# Sixteen variants of a minibinder for a cupin-domain protein

The target is a cupin 2 conserved barrel domain-containing protein from Gammaproteobacteria, and the binder is a minibinder of 63 residues.

Target sequence: MSLQNILQTFAVINPNKQVSTEIADSSLYQRLNEDYNSFKGCELVSCYTFDKDWDSWEIHPAGDELVILMSGLVTFVIESGVETRETCLSKPGDYVVVPKGHWHTARLSKSSTVLFITPGEDTQHRSA

Starting binder sequence: GYAEILNFLSDHGFGFFPYKPLSSIDVKLKKEFLEIAYNFMIEKGADPELIEKVKEEIEELDQ

Computed backbone of the complex, before any changes:
């Protein structure tokens, strides 16, 4: 029941809608890997400040991702079949849904803080 | 880049990945993940050249 800041402490929502807090320290990924049954049915609520374009693409096959701008200016590039779509988040509260199973990346116009709600099970990466 | 590392992890049943590109997140989180990947790759008998590549990446992050 303590106050948290999403920039420092992430949250996991489990399949039963219970929330665990996860401080973003040097053992974060070990805990995420070990404590959540391969992240089956789980969502990670995380927040990052980015200063430069992503150098890889991501895909979340287990569900849709919410991507919410807290501050800054960032364009998400989302593949759909042979097409790509670009969505620019420019005002705090702007958001986009990254559909399940779609490769996506980000291009930053300035330092930006972004809140994510991510279905982490089976997430994969592809270099540019 | 990190593609070879991520591909090995995926191919061998490593069940969890950072959900944002390693190049774009905090160095502390990046280093943590690479150390976990290193240990897993040793356990699964990854190619020595790939293991050395990961070790070199970790050393370059010396924070």
């Amino acid at each position: 029941m303590s106050l948290q800041n999403i920039l420092q402490t992430f949250a996991v929502i489990n399949p039963n809608k219970q929330v665990s807090t996860e401080i973003a320290d040097s053992s974060l990924y070990q805990r995420l890997n070990e404590d959540y049954n391969s992240f089956k049915g789980c969502e990670l609520v995380s927040c990052y400040t980015f200063d430069k374009d992503w150098d890889s693409w991501e895909i979340h096959p287990a569900g849709d991702e919410l991507v919410i701008l807290m501050s800054g200016l960032v364009t998400f590039v989302i593949e759909s079949g042979v097409e790509t779509r670009e969505t620019c988040l420019s005002k705090p509260g702007d958001y986009v849904v990254v559909p399940k199973g779609h490769w996506h990346t980000a291009r930053l116009s300035k330092s930006s803080t972004v809140l994510f709600i991510t279905p982490g099970e089976d997430t994969q990466h592809r270099s540019a | 880049g990190y593609a070879e590392i991520l591909n090995f992890l995926s191919d061998h049943g490593f069940g969890f990945f950072p959900y944002k590109p390693l190049s774009s997140i905090d160095v502390k989180l990046k280093k943590e993940f690479l150390e976990i990947a290193y240990n897993f790759m040793i356990e699964k008998g990854a190619d020595p050249e790939l293991i050395e590549k990961v070790k070199e990446e970790i050393e370059e992050l010396d924070q």

Every structure and every outcome below is computed, not measured, so real experiments might show different effects on binding.

## The loops facing H125 and T49

Does the variant carrying E4D, F17H and I25S reduce how well the binder is predicted to hold the target?

No, the predicted hold becomes firmer, and this variant becomes the best design so far. The starting design has no dependable modelled pose, so there are no old contacts to compare. In the new pose, S25, in the loop after the binder's helix 2, pairs backbone to backbone with the target's strand residue T49. Its side chain also hydrogen-bonds to T49's backbone and rests against the target's D51. H17, in the loop before helix 2, reaches the target's H125 through its own backbone. D4, on helix 1, has no lasting contact with the target. A small polar serine probably suits an exposed strand backbone better than isoleucine does, but the three edits arrive together and none can be credited alone.

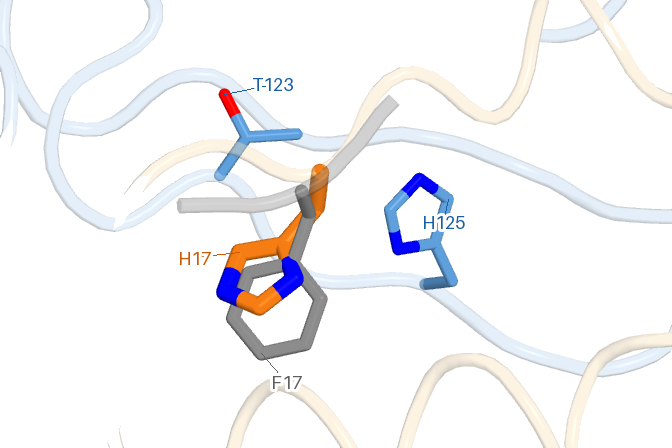
Close-up of F17H, with the old side chain in gray, the new one in orange and the target's T123 and H125 in blue. The close-ups each come from a single predicted structure, whose polar contacts are dashed; only those that persist from model to model count as bonds in the text.

Comment on whether Y2H, H17T and E32K, made together, favour or disfavour binding to the target.

They do neither: predicted affinity stays about level, and the best design so far is unchanged. T17 keeps the backbone hydrogen bond to the target's H125 and adds one from its side chain. H2, on helix 1, only grazes the target's D55 and S56, as Y2 does. K32, on helix 3, lies against the target's S26 just as E32 does. Elsewhere, the binder's F16 loses the target's Y29 and L32, and Y19 loses its hydrogen bond to the backbone of S56. The new bond at position 17 may be offset by these losses.

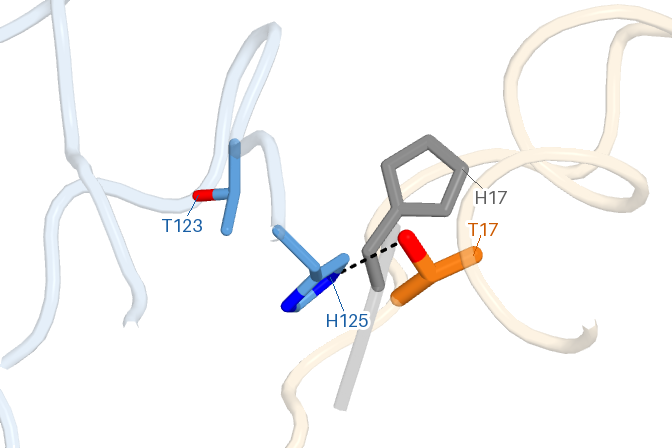
Close-up of H17T beside the target's T123 and H125.

Is the variant with L6V and H17F predicted to be a stronger or weaker binder than the best design so far?

Neither; it is expected to be about on par, and it is not carried forward. V6, on helix 1, still sits against the target's H125, so the shorter side chain keeps the contact of L6. F17 holds H125 through the same backbone hydrogen bond as H17, and its ring gains no listed contact. Meanwhile F16 loses the target's Y29, and Y19 loses W54 and a hydrogen bond to the backbone of D55. As the bond at position 17 comes from the backbone, it plausibly survives a change of side chain.

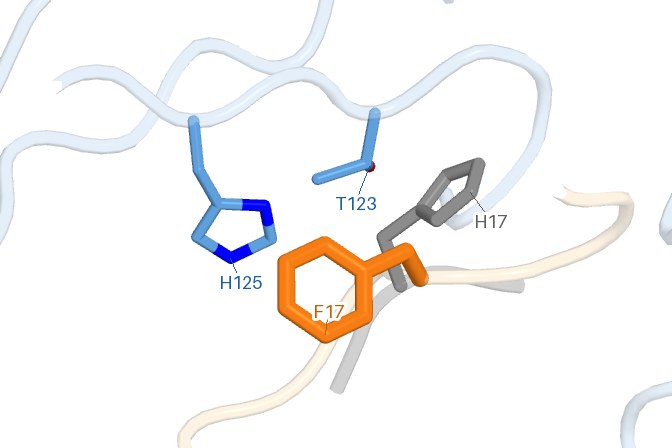
Close-up of H17F beside the target's T123 and H125.

## The turn at S24 and S25, and the helices beside it

D4L with S24A: good idea or bad idea for binding?

Bad idea, by prediction: modelled binding drops a long way, and the best design so far stays. Before the edits, S24 lies against the target's Y48 and hydrogen-bonds to the backbone of T49, while D4 has no lasting contact. The variant has no reliable pose, so its new contacts cannot be read. Alanine lacks the hydroxyl that S24 uses for its hydrogen bond, which may contribute, but the two edits are not separated and one lost bond hardly accounts for so large a fall.

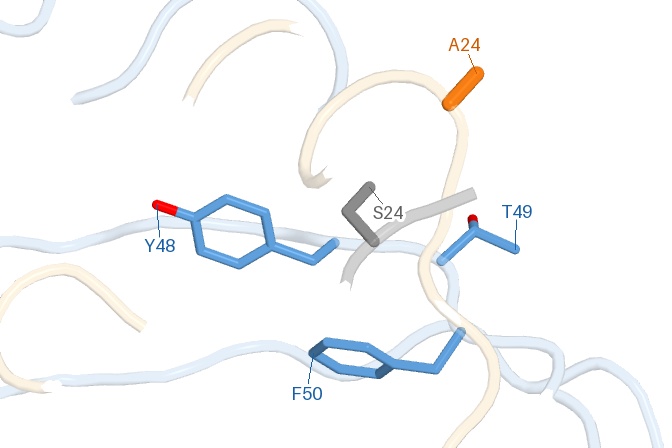
Close-up of S24A, laid onto the earlier design's pose, near the target's Y48, T49 and F50.

Does S25E, on its own, reduce how well the binder is predicted to hold the target?

Yes, the expected hold is reduced, and the edit is dropped. S25 makes the backbone pairing with the target's T49, a side-chain hydrogen bond to T49's backbone, and a contact with D51. With E25 the model no longer gives a trustworthy pose. Here one edit carries the whole effect. A likely reason is that glutamate is bulkier than serine and brings a negative charge close to the target's D51, which is also negative.

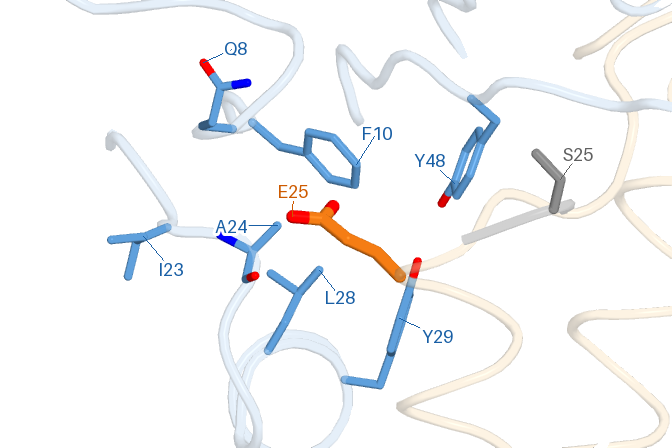
Close-up of S25E, laid onto the earlier design's pose, with target residues including Y29 and Y48.

Comment on whether N7T and I36K together favour or disfavour binding to the target.

They do neither, as far as the model can tell: predicted binding is about the same, and the best design so far remains. T7, on helix 1, touches the target's H125 as lightly as N7 does. On helix 3, I36 rests against the target's Q30, whereas K36 moves to S26 and S27. Other contacts are exchanged too. Y2 gains D55, Y19 trades W54 for Y29, and L29 gains D25, while S10 loses its hydrogen bond to Q124 and F14 loses N33. The target's surface near position 36 is polar, which may be why a lysine is tolerated there.

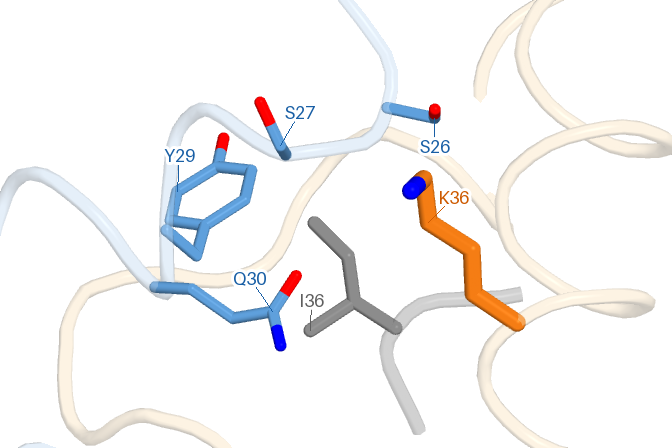
Close-up of I36K near the target's S26, S27, Y29 and Q30.

Is the variant with S10R and S25E predicted to be stronger or weaker than the best design so far?

Weaker, and by a large margin in the model, so it goes no further. S10, near the end of helix 1, hydrogen-bonds to the target's Q124, and S25 makes its usual contacts with T49 and D51. Neither new side chain has a dependable pose. S25E alone is already predicted to weaken binding, but less severely, so S10R seems to add harm of its own. The bulk and charge of arginine are a plausible cause. The lost bond to Q124 is a poorer one, since the previous variant also loses it and holds level.

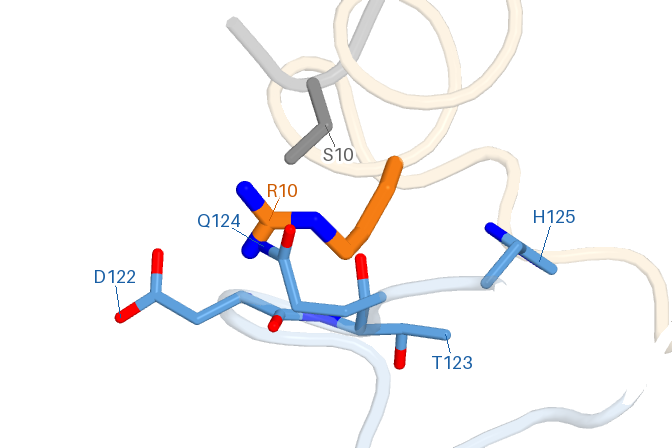
Close-up of S10R, laid onto the earlier design's pose, near the target's D122, T123, Q124 and H125.

## The face turned towards N33 and Y29

F14D: good idea or bad idea for binding?

Bad idea; predicted binding drops sharply, and the best design so far is kept. F14, in the loop after helix 1, rests against the target's N33. D14 leaves the model without a reliable pose. The edit swaps a large nonpolar ring for a small charged group, which probably suits this position badly. Still, the single contact with N33 is too little to explain the size of the fall.

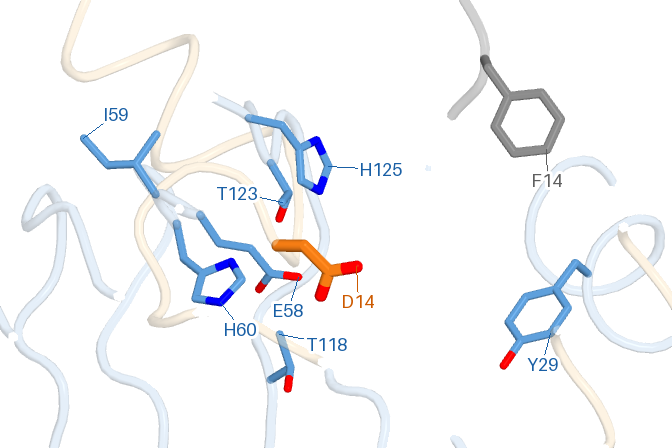
Close-up of F14D, laid onto the earlier design's pose, with target residues including Y29, H60 and H125.

Does the variant with G15Q, P18L and S23F reduce how well the binder is predicted to hold the target?

No, the modelled hold is about unaffected, though the pose shifts; the best design so far stays. Q15 gives up G15's backbone hydrogen bond to the target's N33 and only skims D122 and Q124. On helix 2, L18 keeps Y29 and adds L44 and Y48, while F23 keeps F50 and W54 and adds S56. H17 gains F39 and G120, and Y19 gains T123. Against that, S10 loses Q124, F14 loses N33 and F16 loses L32. The larger nonpolar side chains do find more surface, but the gains and losses seem to cancel.

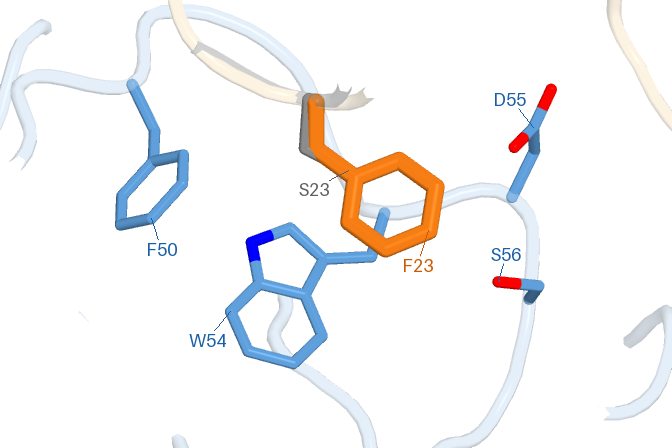
Close-up of S23F near the target's F50, W54, D55 and S56.

Comment on whether P21L favours or disfavours binding to the target.

It favours binding, by prediction, and L21 joins the best design so far. On helix 2, P21 and L21 touch the same two target residues, Y29 and Y48. Elsewhere L29, on helix 3, gains the target's D25 and S26, while S10 loses its bond to Q124, F14 loses N33, and S24 loses its hydrogen bond to T49's backbone. Leucine's longer nonpolar side chain may fill the space beside the two tyrosines better, but the contacts do not settle the matter. That S24 bond, at least, is evidently not indispensable in the model.

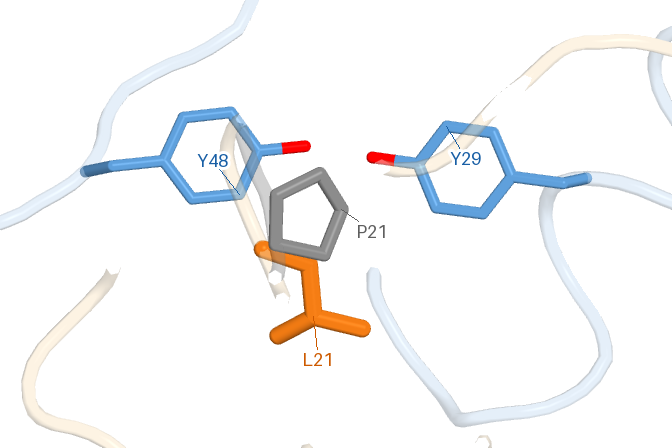
Close-up of P21L near the target's Y29 and Y48.

Is the variant with Y2E, L29A and E32I predicted to be a stronger or weaker binder than the best design so far?

Weaker, the model suggests, so none of the three is kept. E2 places a negative charge near the target's D55, where Y2 makes light contact with D55 and S56. A29 loses the hold that L29 has on D25 and S26. I32 does better than E32 locally, resting against S26 instead of grazing it. Also, G15 regains its backbone bond to N33 and F33 gains Y29, while F14 loses Q30 and Y19 loses W54 and its bond to D55's backbone. Like charges at position 2 and a shortened side chain at 29 are both plausible causes, and nothing here separates them.

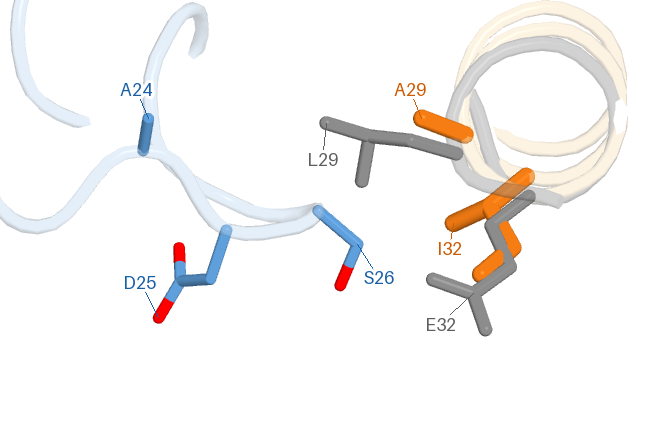
Close-up of L29A and E32I near the target's A24, D25 and S26.

P18A: good idea or bad idea for binding?

Good idea, at least in the model: predicted affinity rises, and A18 is carried forward. At the start of helix 2, A18 still touches the target's Y29, as P18 does. H17 next door gains Y29 and L44 but gives up H125. F33, on helix 3, gains Y29, while F16 loses Y29 and L44. The smaller alanine may leave its neighbours more room against Y29.

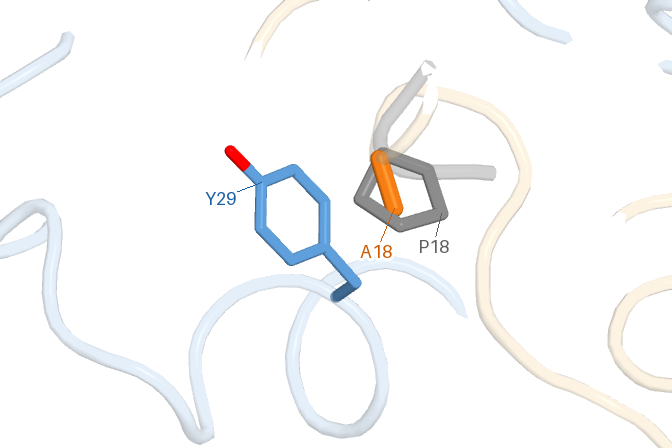
Close-up of P18A beside the target's Y29.

Does the variant with G13L and F33M reduce how well the binder is predicted to hold the target?

Yes, the predicted hold is greatly reduced, and the best design so far stands. G13, in the loop after helix 1, makes a backbone hydrogen bond to the target's N33. L13 loses it and makes only slight contact with Y29, Q30 and N33. M33 still lies against Y29, but without an aromatic ring. A3 gains S127 and F16 gains L44 and T123, while F14 loses Q30, and K20 and S23 both lose W54. Leucine's bulk where glycine had none is a likely problem, though F33M may share the blame.

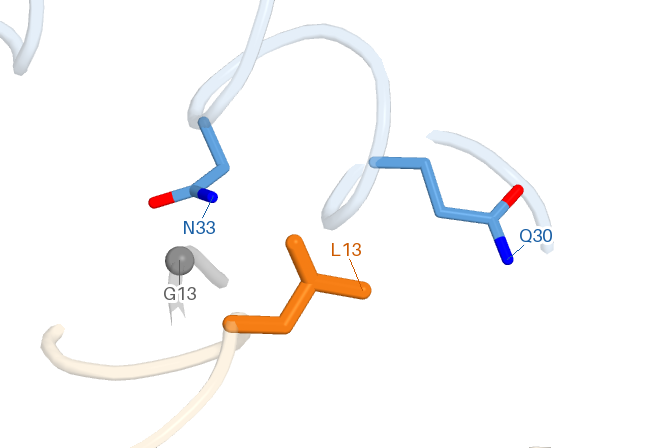
Close-up of G13L near the target's Q30 and N33.

## From L44 and G120 to the E58 and E65 pair

Comment on whether H17M and I36Q together favour or disfavour binding to the target.

They favour binding, according to the model, and both enter the best design so far. H17 lies against the target's Y29, L44, T118 and G120. M17 keeps the last three and exchanges Y29 for L32 and F39. On helix 3, I36 rests against S26, while Q36 hydrogen-bonds to S26 and Q30. F16 also gains N33, and K20 gains F50. Both edits appear to match their surroundings, nonpolar methionine beside L32, F39 and L44, and polar glutamine beside S26 and Q30. Their shares of the gain remain unknown.

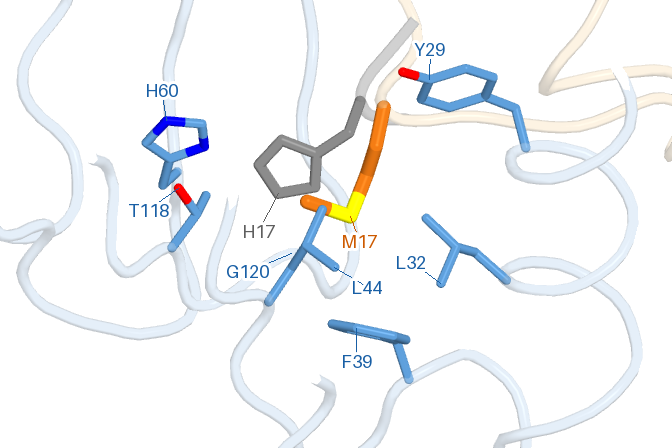
Close-up of H17M near target residues including L32, F39, L44 and G120.

Is the variant with F16N and Y19F predicted to be stronger or weaker than the best design so far?

Stronger, by prediction, and it becomes the new best. F16 rests against the target's L32, N33, F39 and G120. N16 gives up those contacts, but its side chain hydrogen-bonds to the backbone of G120 and T123 and touches T123. On helix 2, F19 loses every hydrogen bond Y19 makes to D55 and S56, yet stays against W54, S56 and H125 and adds E58. M17 loses T118. Asparagine's polar side chain plausibly suits the exposed backbone, while F19 keeps the aromatic ring; the pair cannot be split further.

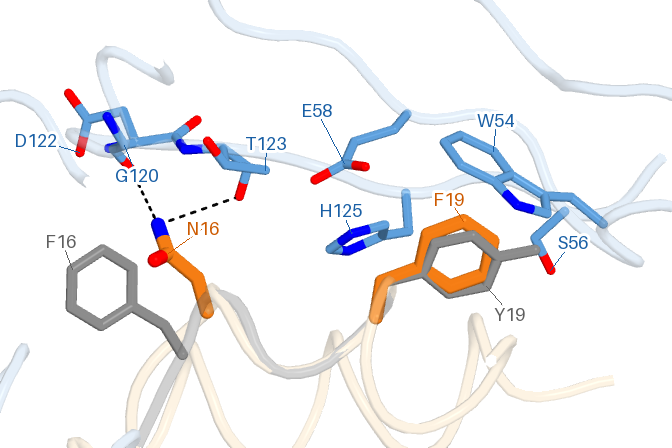
Close-up of F16N and Y19F near target residues including W54, E58, G120 and T123.

K20R with E32Q: good idea or bad idea for binding?

Bad idea; modelled binding falls a long way, and the best design so far is unchanged. On helix 2, K20 forms salt bridges with the target's E58 and E65 and lies along Y48, F50, W54 and F116. R20 keeps both salt bridges and gains a hydrogen bond to H60, but loses F50. Q32 grazes S26 just as E32 does, and N16 loses its bond to G120's backbone. Arginine's greater size may fit less well, but these contacts do not explain so large a drop.

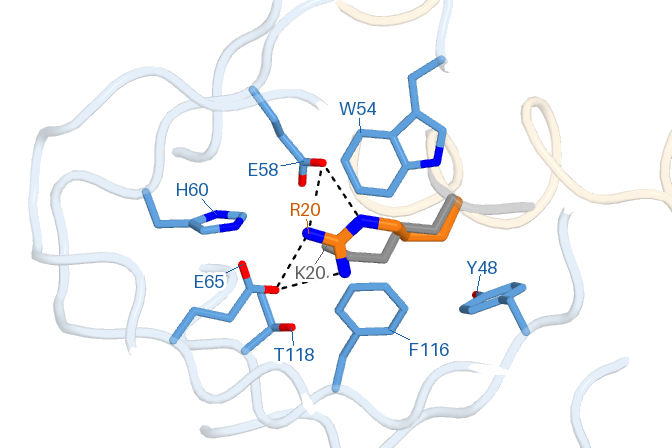
Close-up of K20R near target residues including E58, H60, E65 and F116.

The overall best is therefore the variant that brings in F16N and Y19F. It is predicted to bind far better than the starting design, and its modelled interface is confident.

Final binder sequence: GYADILNFLSDHGFGNMAFKLLSSSDVKLKKEFLEQAYNFMIEKGADPELIEKVKEEIEELDQ

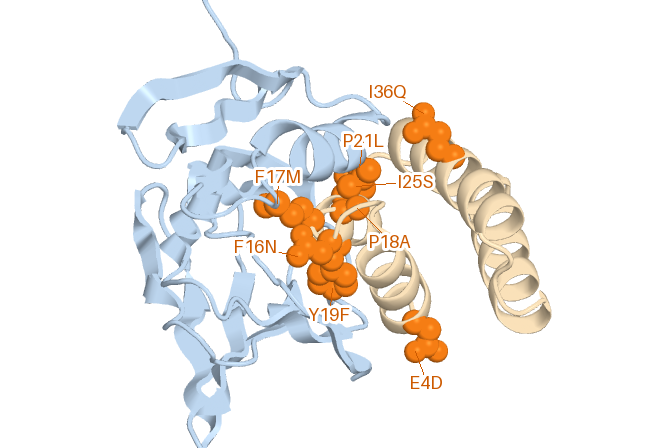
The whole final complex, with the target in pale blue, the binder in pale orange, and the side chains that differ from the start as orange spheres.

## What this target wants from a binder

The predictions favor a helix 2 that is mostly nonpolar with one positive charge. Position 18 does well with a small alanine and position 21 with leucine, both beside the target's Y29. Position 19 wants an aromatic ring against W54, and phenylalanine appears to serve at least as well as tyrosine. At position 20, lysine answers E58 and E65; arginine is a doubtful substitute, though it was tried only alongside E32Q.

The loops ask for finer choices. Position 25 favors a small polar serine against the backbone of T49, and glutamate there is best avoided. Position 24 seems to favor serine, although S24A was never tried alone. Position 14 wants its aromatic ring, not a negative charge, and position 13 probably wants glycine. Asparagine at 16 and methionine at 17 both belong to improved designs, but each arrived with a partner.

Around the edges, leucine at 29 and glutamine at 36 appear to suit the target's D25, S26 and Q30. Arginine at position 10 and a negative charge at position 2, close to D55, look unwise, with less certainty. Above all, counting contacts is not enough: some variants lose hydrogen bonds and are still predicted to improve, while the last one keeps its salt bridges and is predicted to fail.